Biochemist: The target is a virulence-associated E family protein.

Target sequence: MIMLVEKRPVVETEQKLVVDQGVNKEKTIKTKEMILQRTNQVSLISHLVSGFDPVNVEGNYQSKSSSRVSIYFGKVSKKWKFKCHQTDQEGDVFALWGYCYGLDYPTQLNDILEHMNRKLSLGL

Starting minibinder: QEFTDEEVYEGLKQSFELSEDYFRREGLDISFETFKALGPSKHEQREFFERALTKFDSLYYENAGEDADEVFMRELPKVLAALFEELKRAR

The two are predicted to dock like this:
Amino acid sequence: MIMLVEKRPVVETEQKLVVDQGVNKEKTIKTKEMILQRTNQVSLISHLVSGFDPVNVEGNYQSKSSSRVSIYFGKVSKKWKFKCHQTDQEGDVFALWGYCYGLDYPTQLNDILEHMNRKLSLGL
Amino acid sequence: QEFTDEEVYEGLKQSFELSEDYFRREGLDISFETFKALGPSKHEQREFFERALTKFDSLYYENAGEDADEVFMRELPKVLAALFEELKRAR
Repeated sequence: MIMLVEKRPVVETEQKLVVDQGVNKEKTIKTKEMILQRTNQVSLISHLVSGFDPVNVEGNYQSKSSSRVSIYFGKVSKKWKFKCHQTDQEGDVFALWGYCYGLDYPTQLNDILEHMNRKLSLGL
Repeated sequence: QEFTDEEVYEGLKQSFELSEDYFRREGLDISFETFKALGPSKHEQREFFERALTKFDSLYYENAGEDADEVFMRELPKVLAALFEELKRAR
């Protein structure tokens, strides 16, 4: 597992793009990649925690659901991660979104992606 | 940037193979074959794989002073066993 991960390219920069495309007329299946083409992981974290520090993103924060979470950059996955040490819940920014809004990751992943799209006006 | 389904499958296969001796010594009925017998969908396989990566993200973060290869070989079978049992309970 780690051997395959260590060869994966690291994506360091993502542009935040907010586009008002109006009403989503046709329900399409969303993916994590589609969301991340319209926004980025750090921007998603800033939406989900109190007292977000854009200079020192890694740290301990109060989440939108009032639990304390650690935010850090995962060296293996090359993705931003959270961990709640009291509940042992952890995952990527999509799991954090579900944690904050009461949507079960991964069983409600489609609901999470649709909620992100609407809440952030991503125009998908 | 996502792993392909083939990369996920092969990564899982290799991970279980690396852990075979541990599972045998501990008397655990865990292998790539018993994992496949649980019938995980491609989505479930991807989620299992990504959860394993998340466990190692936190393990390396929490154990920054240790040799990464030693952490990997020590923890891999434990990570797989925990995730295997969670998948089994979800059935």

Structural biologist: Every structure and outcome here rests on a computed assessment of the interface, not on measurement.

Biochemist: What does asparagine in place of the binder's Asp57 do?

Structural biologist: Asp57 forms a salt bridge with target Lys81 and hydrogen-bonds to the target's Lys75–Ser77 backbone and Ser77 side chain. The design ranks far worse than the start, which remains our reference. No reliable pose emerges, but the lost negative charge probably matters.

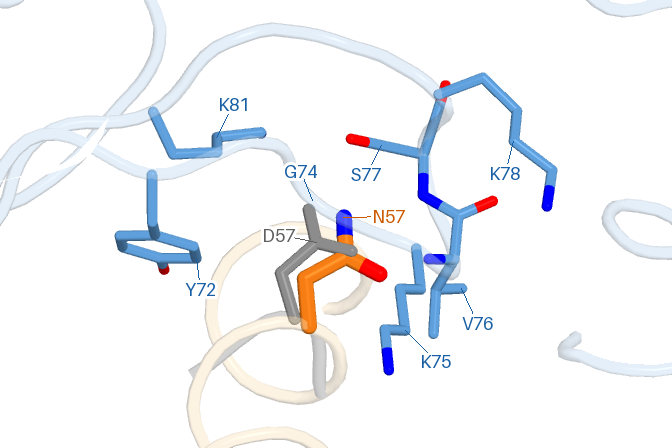
Asparagine (orange) in place of Asp57 (gray), overlaid on the reference pose near target Lys75, Ser77 and Lys81 (blue). Here and below, any dashes link polar atoms that lie close in one sampled model; the text goes by what most predictions agree on, which may be fewer bonds.

Biochemist: And leucine in place of Asp57?

Structural biologist: The same polar network is at stake, and this design also comes out far behind. Its placement is uncertain, though leucine's side chain can supply neither charge nor hydrogen bonds.

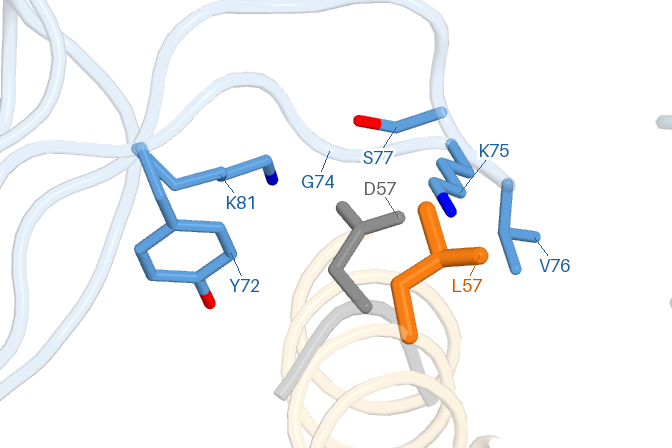
Leucine in place of Asp57, overlaid on the reference pose near target Ser77 and Lys81.

Biochemist: How about arginine in place of Phe3?

Structural biologist: Phe3 lies in a loop without consistent target contact. The mutation is predicted to be harmless. Arginine meets target Lys7 and the binder shifts, but the reference stands.

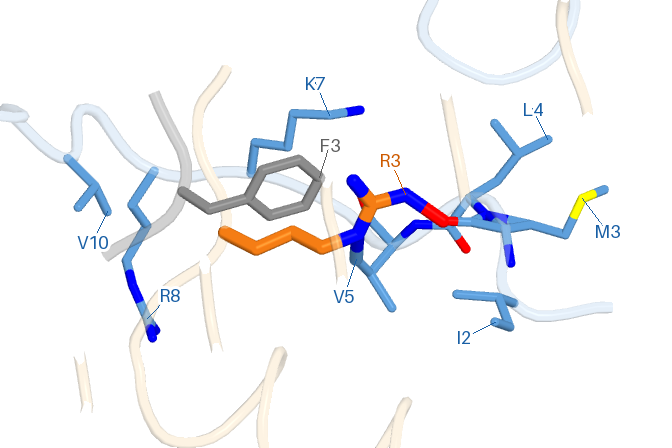
Arginine in place of Phe3, near target Met3 and Lys7.

Biochemist: What about tryptophan in place of Ser58?

Structural biologist: Ser58, in helix 3, hydrogen-bonds through its backbone to target Tyr72. This design ranks far better and becomes the reference. Tryptophan keeps that bond and lies against target Ser70, Tyr72, Lys83 and His85. The binder shifts and its Glu62 loses a salt bridge to target Lys83, but covering these strands with a broad ring apparently outweighs that.

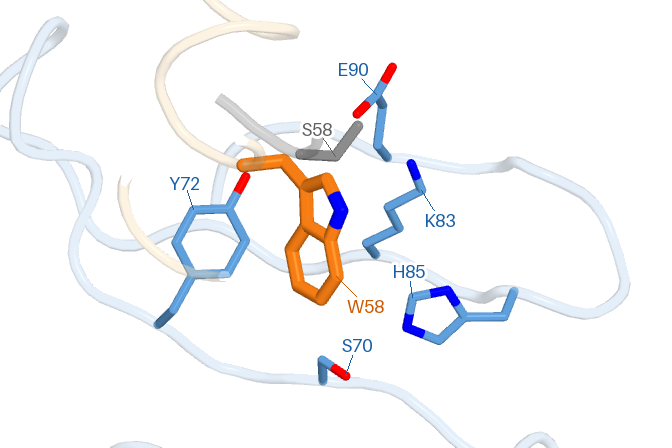
Tryptophan in place of Ser58, near target Ser70, Tyr72, Lys83 and His85.

Biochemist: Tyrosine in place of Phe3, with leucine in place of Glu47?

Structural biologist: Phe3 now grazes target Met3, while Glu47, in helix 3, has no regular partner. The pair comes out ahead and is carried forward. Tyrosine rests against target Lys7, and leucine against target Pro106. Binder His43 and Glu50 gain hydrogen bonds to the target's Tyr105–Pro106 loop. A nonpolar neighbor may suit that proline, but neither mutation can take sole credit.

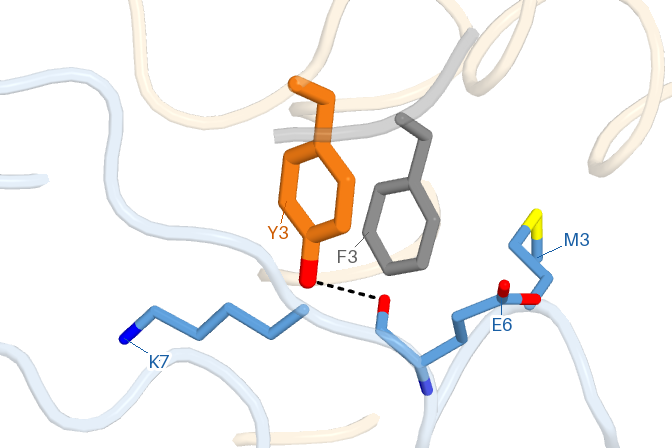
Tyrosine in place of Phe3, near target Met3, Glu6 and Lys7.

Biochemist: Methionine in place of Phe49, with glutamate in place of Lys55?

Structural biologist: In helix 3, Phe49 has no lasting contact, and Lys55 forms a salt bridge with target Glu90. The design ranks far worse. Methionine reaches target Leu4, but glutamate faces Glu90, and the shifted binder loses its contacts with target Tyr105 and Pro106. Charge repulsion is a plausible cause, though it isn't isolated.

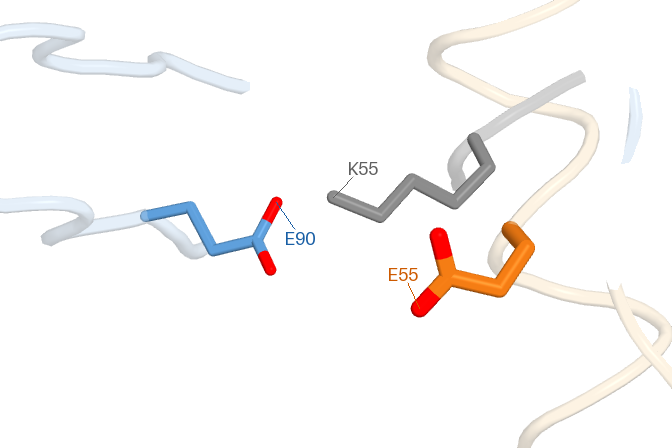
Glutamate in place of Lys55, near target Glu90.

Biochemist: What does glutamine in place of Leu53 do?

Structural biologist: Leu53, in helix 3, touches target Leu4. The prediction is about level, so leucine stays. Glutamine hydrogen-bonds to Leu4's backbone and touches target Val76, while binder Tyr3 moves from target Lys7 to Met3, perhaps an even trade.

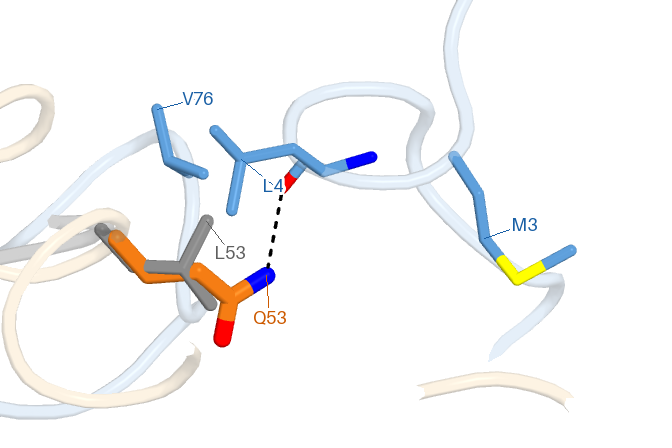
Glutamine in place of Leu53, near target Met3, Leu4 and Val76.

Biochemist: And glutamate in place of Trp58?

Structural biologist: Trp58 covers the patch around target Tyr72. This design falls far behind in the prediction. Glutamate forms a salt bridge with target Lys83 but sits near the target's acidic Glu90, probably a poor exchange for the ring's packing.

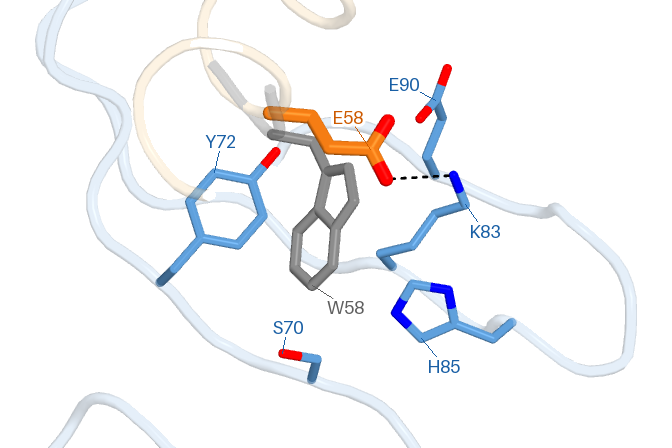
Glutamate in place of Trp58, near target Tyr72, Lys83 and Glu90.

Biochemist: Leucine in place of Phe56, with isoleucine in place of Tyr60?

Structural biologist: Both sit in helix 3, where Phe56 brushes target Val76 and Tyr60 leans on it. Together the mutations are predicted to be helpful, giving a new reference. Leucine still only brushes Val76, isoleucine meets target Met1 and Lys75, and binder Glu2 gains a salt bridge to target Lys32. Smaller side chains may let the binder settle better, though their separate effects are unknown.

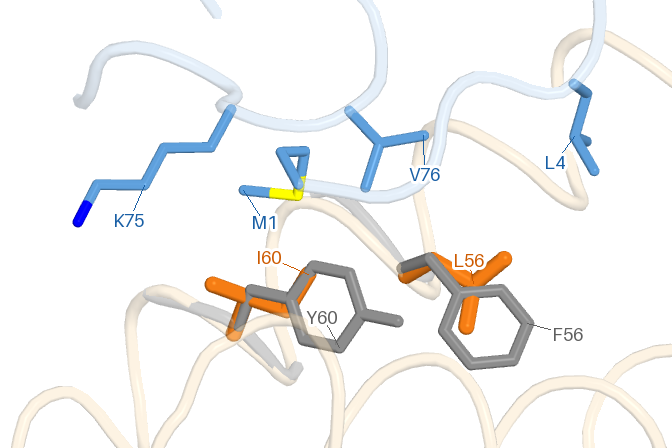
Isoleucine in place of Tyr60 and leucine in place of Phe56, near target Met1, Lys75 and Val76.

Biochemist: Aspartate in place of Tyr3, with glutamine in place of Glu7?

Structural biologist: Tyr3 contacts target Val5 and Lys7; Glu7, in helix 1, also meets Val5. The design ranks about the same and isn't kept. Aspartate pairs with target Arg8, possibly offsetting lost packing, while glutamine hardly reaches the target.

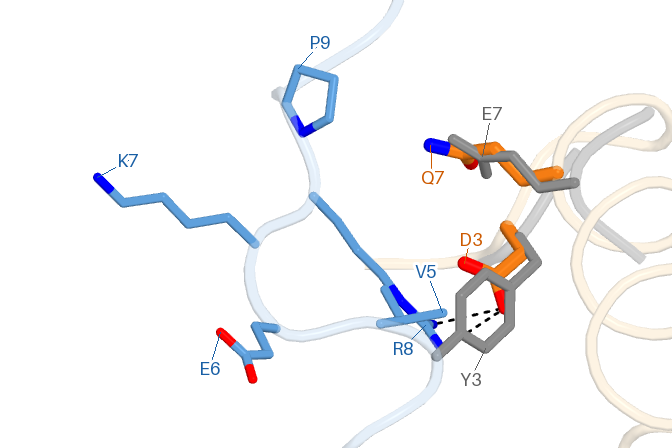
Glutamine in place of Glu7 and aspartate in place of Tyr3, near target Val5 and Arg8.

Biochemist: What about leucine in place of Tyr3?

Structural biologist: Again the ring against target Val5 and Lys7 goes, and the design comes out level. Leucine finds no stable contact, suggesting this packing is dispensable. The reference stands.

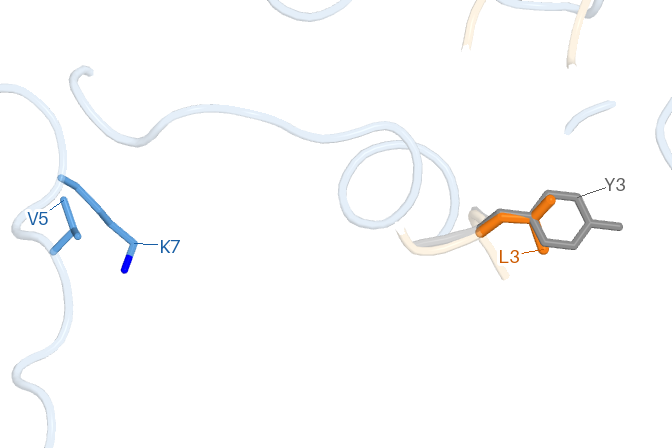
Leucine in place of Tyr3, near target Val5 and Lys7.

Biochemist: Valine in place of Tyr61, with tyrosine in place of Phe72?

Structural biologist: Binder Tyr61 touches target Tyr72, and binder Phe72, in helix 4, nestles among target Ile2, Leu4 and Val76. The pair is predicted to be harmless, but isn't adopted. Both replacements keep those partners, which may explain the tie. The new tyrosine hydrogen-bonds to Leu4's backbone, while binder Trp58 loses its backbone bond.

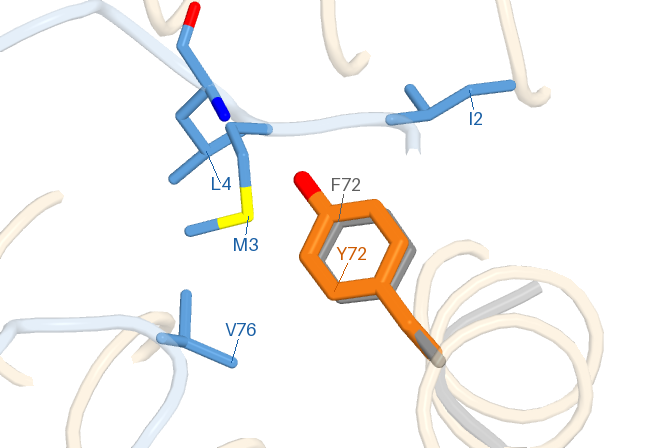
Tyrosine in place of Phe72, near target Ile2, Leu4 and Val76.

Biochemist: Aspartate in place of Tyr3, with arginine in place of Lys55?

Structural biologist: Tyr3 lies against target Val5 and Lys7, and Lys55 pairs with target Glu90. The ranking hardly moves, leaving the reference unchanged. Aspartate has no steady partner here, while arginine preserves the salt bridge, so either positive side chain seems to serve.

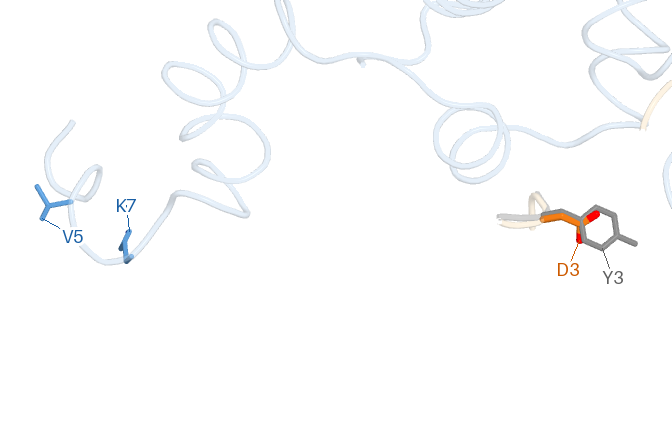
Aspartate in place of Tyr3, near target Val5 and Lys7.

Biochemist: Alanine in place of Gly11, with glutamate in place of Asp69?

Structural biologist: Gly11, in helix 1, skims target Leu4 and Val5; Asp69, in helix 4, hydrogen-bonds to the backbone of target Met1 and Ile2. The design comes out about even and isn't retained. Alanine remains peripheral, and glutamate touches Met1 without those bonds, so they appear optional.

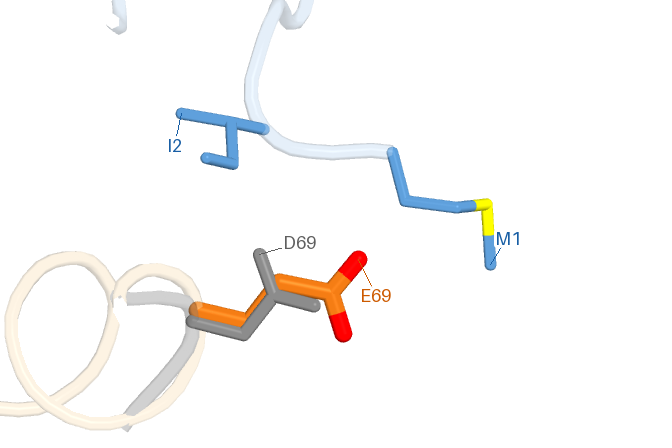
Glutamate in place of Asp69, near target Met1 and Ile2.

Biochemist: Tryptophan in place of Gln14, with glutamine in place of Thr54?

Structural biologist: Gln14, in helix 1, hydrogen-bonds to target Leu4's backbone, and Thr54, in helix 3, to target Lys81. This design ranks worse. Tryptophan meets target Met1, glutamine bonds to target Gly91's backbone, and binder Glu2 leaves target Lys32. Losing either original hydrogen bond could contribute.

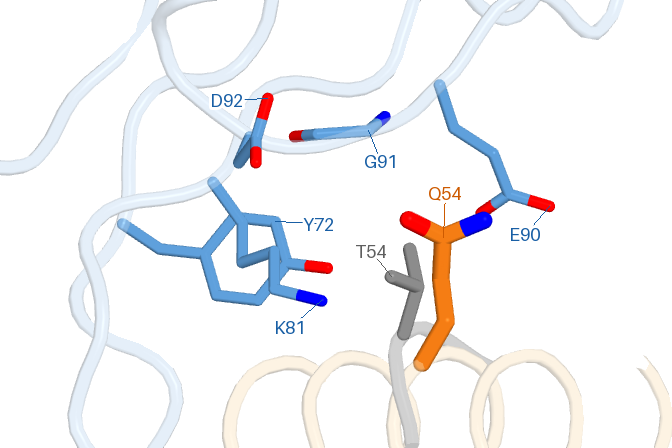
Glutamine in place of Thr54, near target Lys81, Glu90 and Gly91.

Biochemist: Leucine in place of Tyr3, with methionine in place of Leu53?

Structural biologist: Tyr3 touches target Val5 and Lys7, while Leu53 now rests on target Ser77. The predicted effect is neutral, so neither is kept. Leucine has no consistent contact and methionine meets target Val76, suggesting both positions are tolerant.

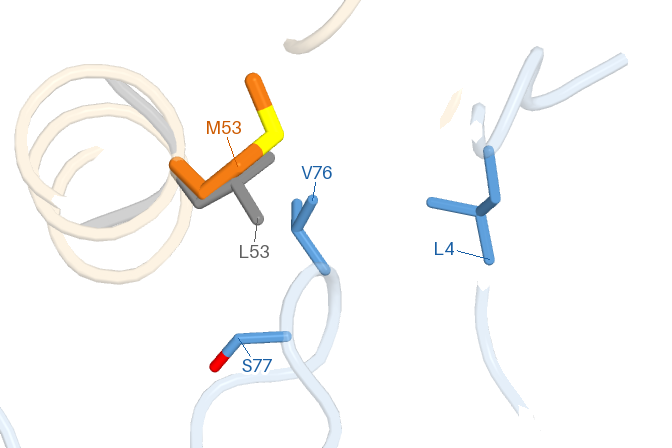
Methionine in place of Leu53, near target Leu4, Val76 and Ser77.

Biochemist: Tryptophan in place of Gln1, with arginine in place of Thr54?

Structural biologist: Gln1, at the binder's tip, grazes target Lys7, Arg8 and Glu33; Thr54 bonds to target Lys81. The pair is predicted to be harmful. Tryptophan packs extensively around target Lys32, Leu36 and Phe94, and arginine forms a salt bridge with target Glu90. Those gains don't explain the drop, which may reflect losing Thr54's bond or binder Glu2's salt bridge to target Lys79.

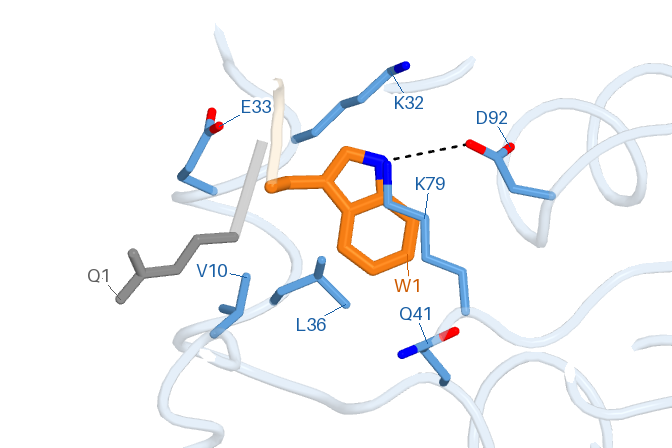
Tryptophan in place of Gln1, near target Lys32, Glu33, Leu36 and Lys79.

Biochemist: Which design leads overall?

Structural biologist: The one carrying Tyr3, Leu47, Leu56, Trp58 and Ile60, which ranks far better than the start and has a confidently predicted interface.

Its sequence: QEYTDEEVYEGLKQSFELSEDYFRREGLDISFETFKALGPSKHEQRLFFERALTKLDWLIYENAGEDADEVFMRELPKVLAALFEELKRAR

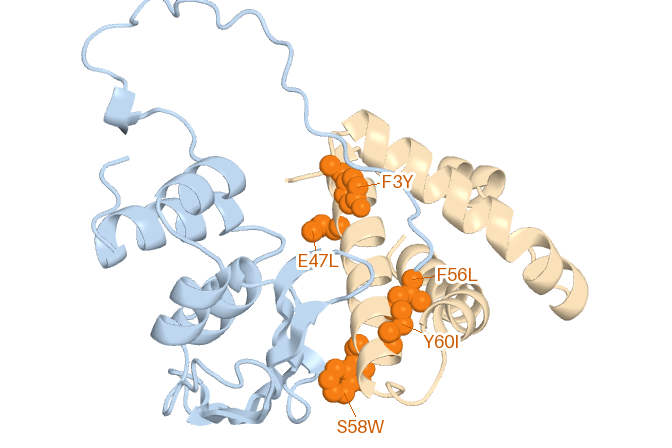
The final complex, with the target pale blue, the binder pale orange and side chains differing from the start as orange spheres.

Biochemist: What does this target want from a binder?

Structural biologist: The predictions favor an interface built on helix 3: aspartate at 57 for the target's Lys75–Ser77 loop and Lys81, tryptophan at 58 over target Tyr72, and a positive residue at 55 facing target Glu90. Paired mutations also support threonine at 54 and aliphatic side chains at 47, 56 and 60. An aromatic ring at binder position 72 meets target Ile2, Leu4 and Val76, while binder positions 3 and 53 tolerate variety. The predictions argue against neutral replacements at 57, glutamate at 58 and, less certainly, glutamate at 55 or long side chains at 54.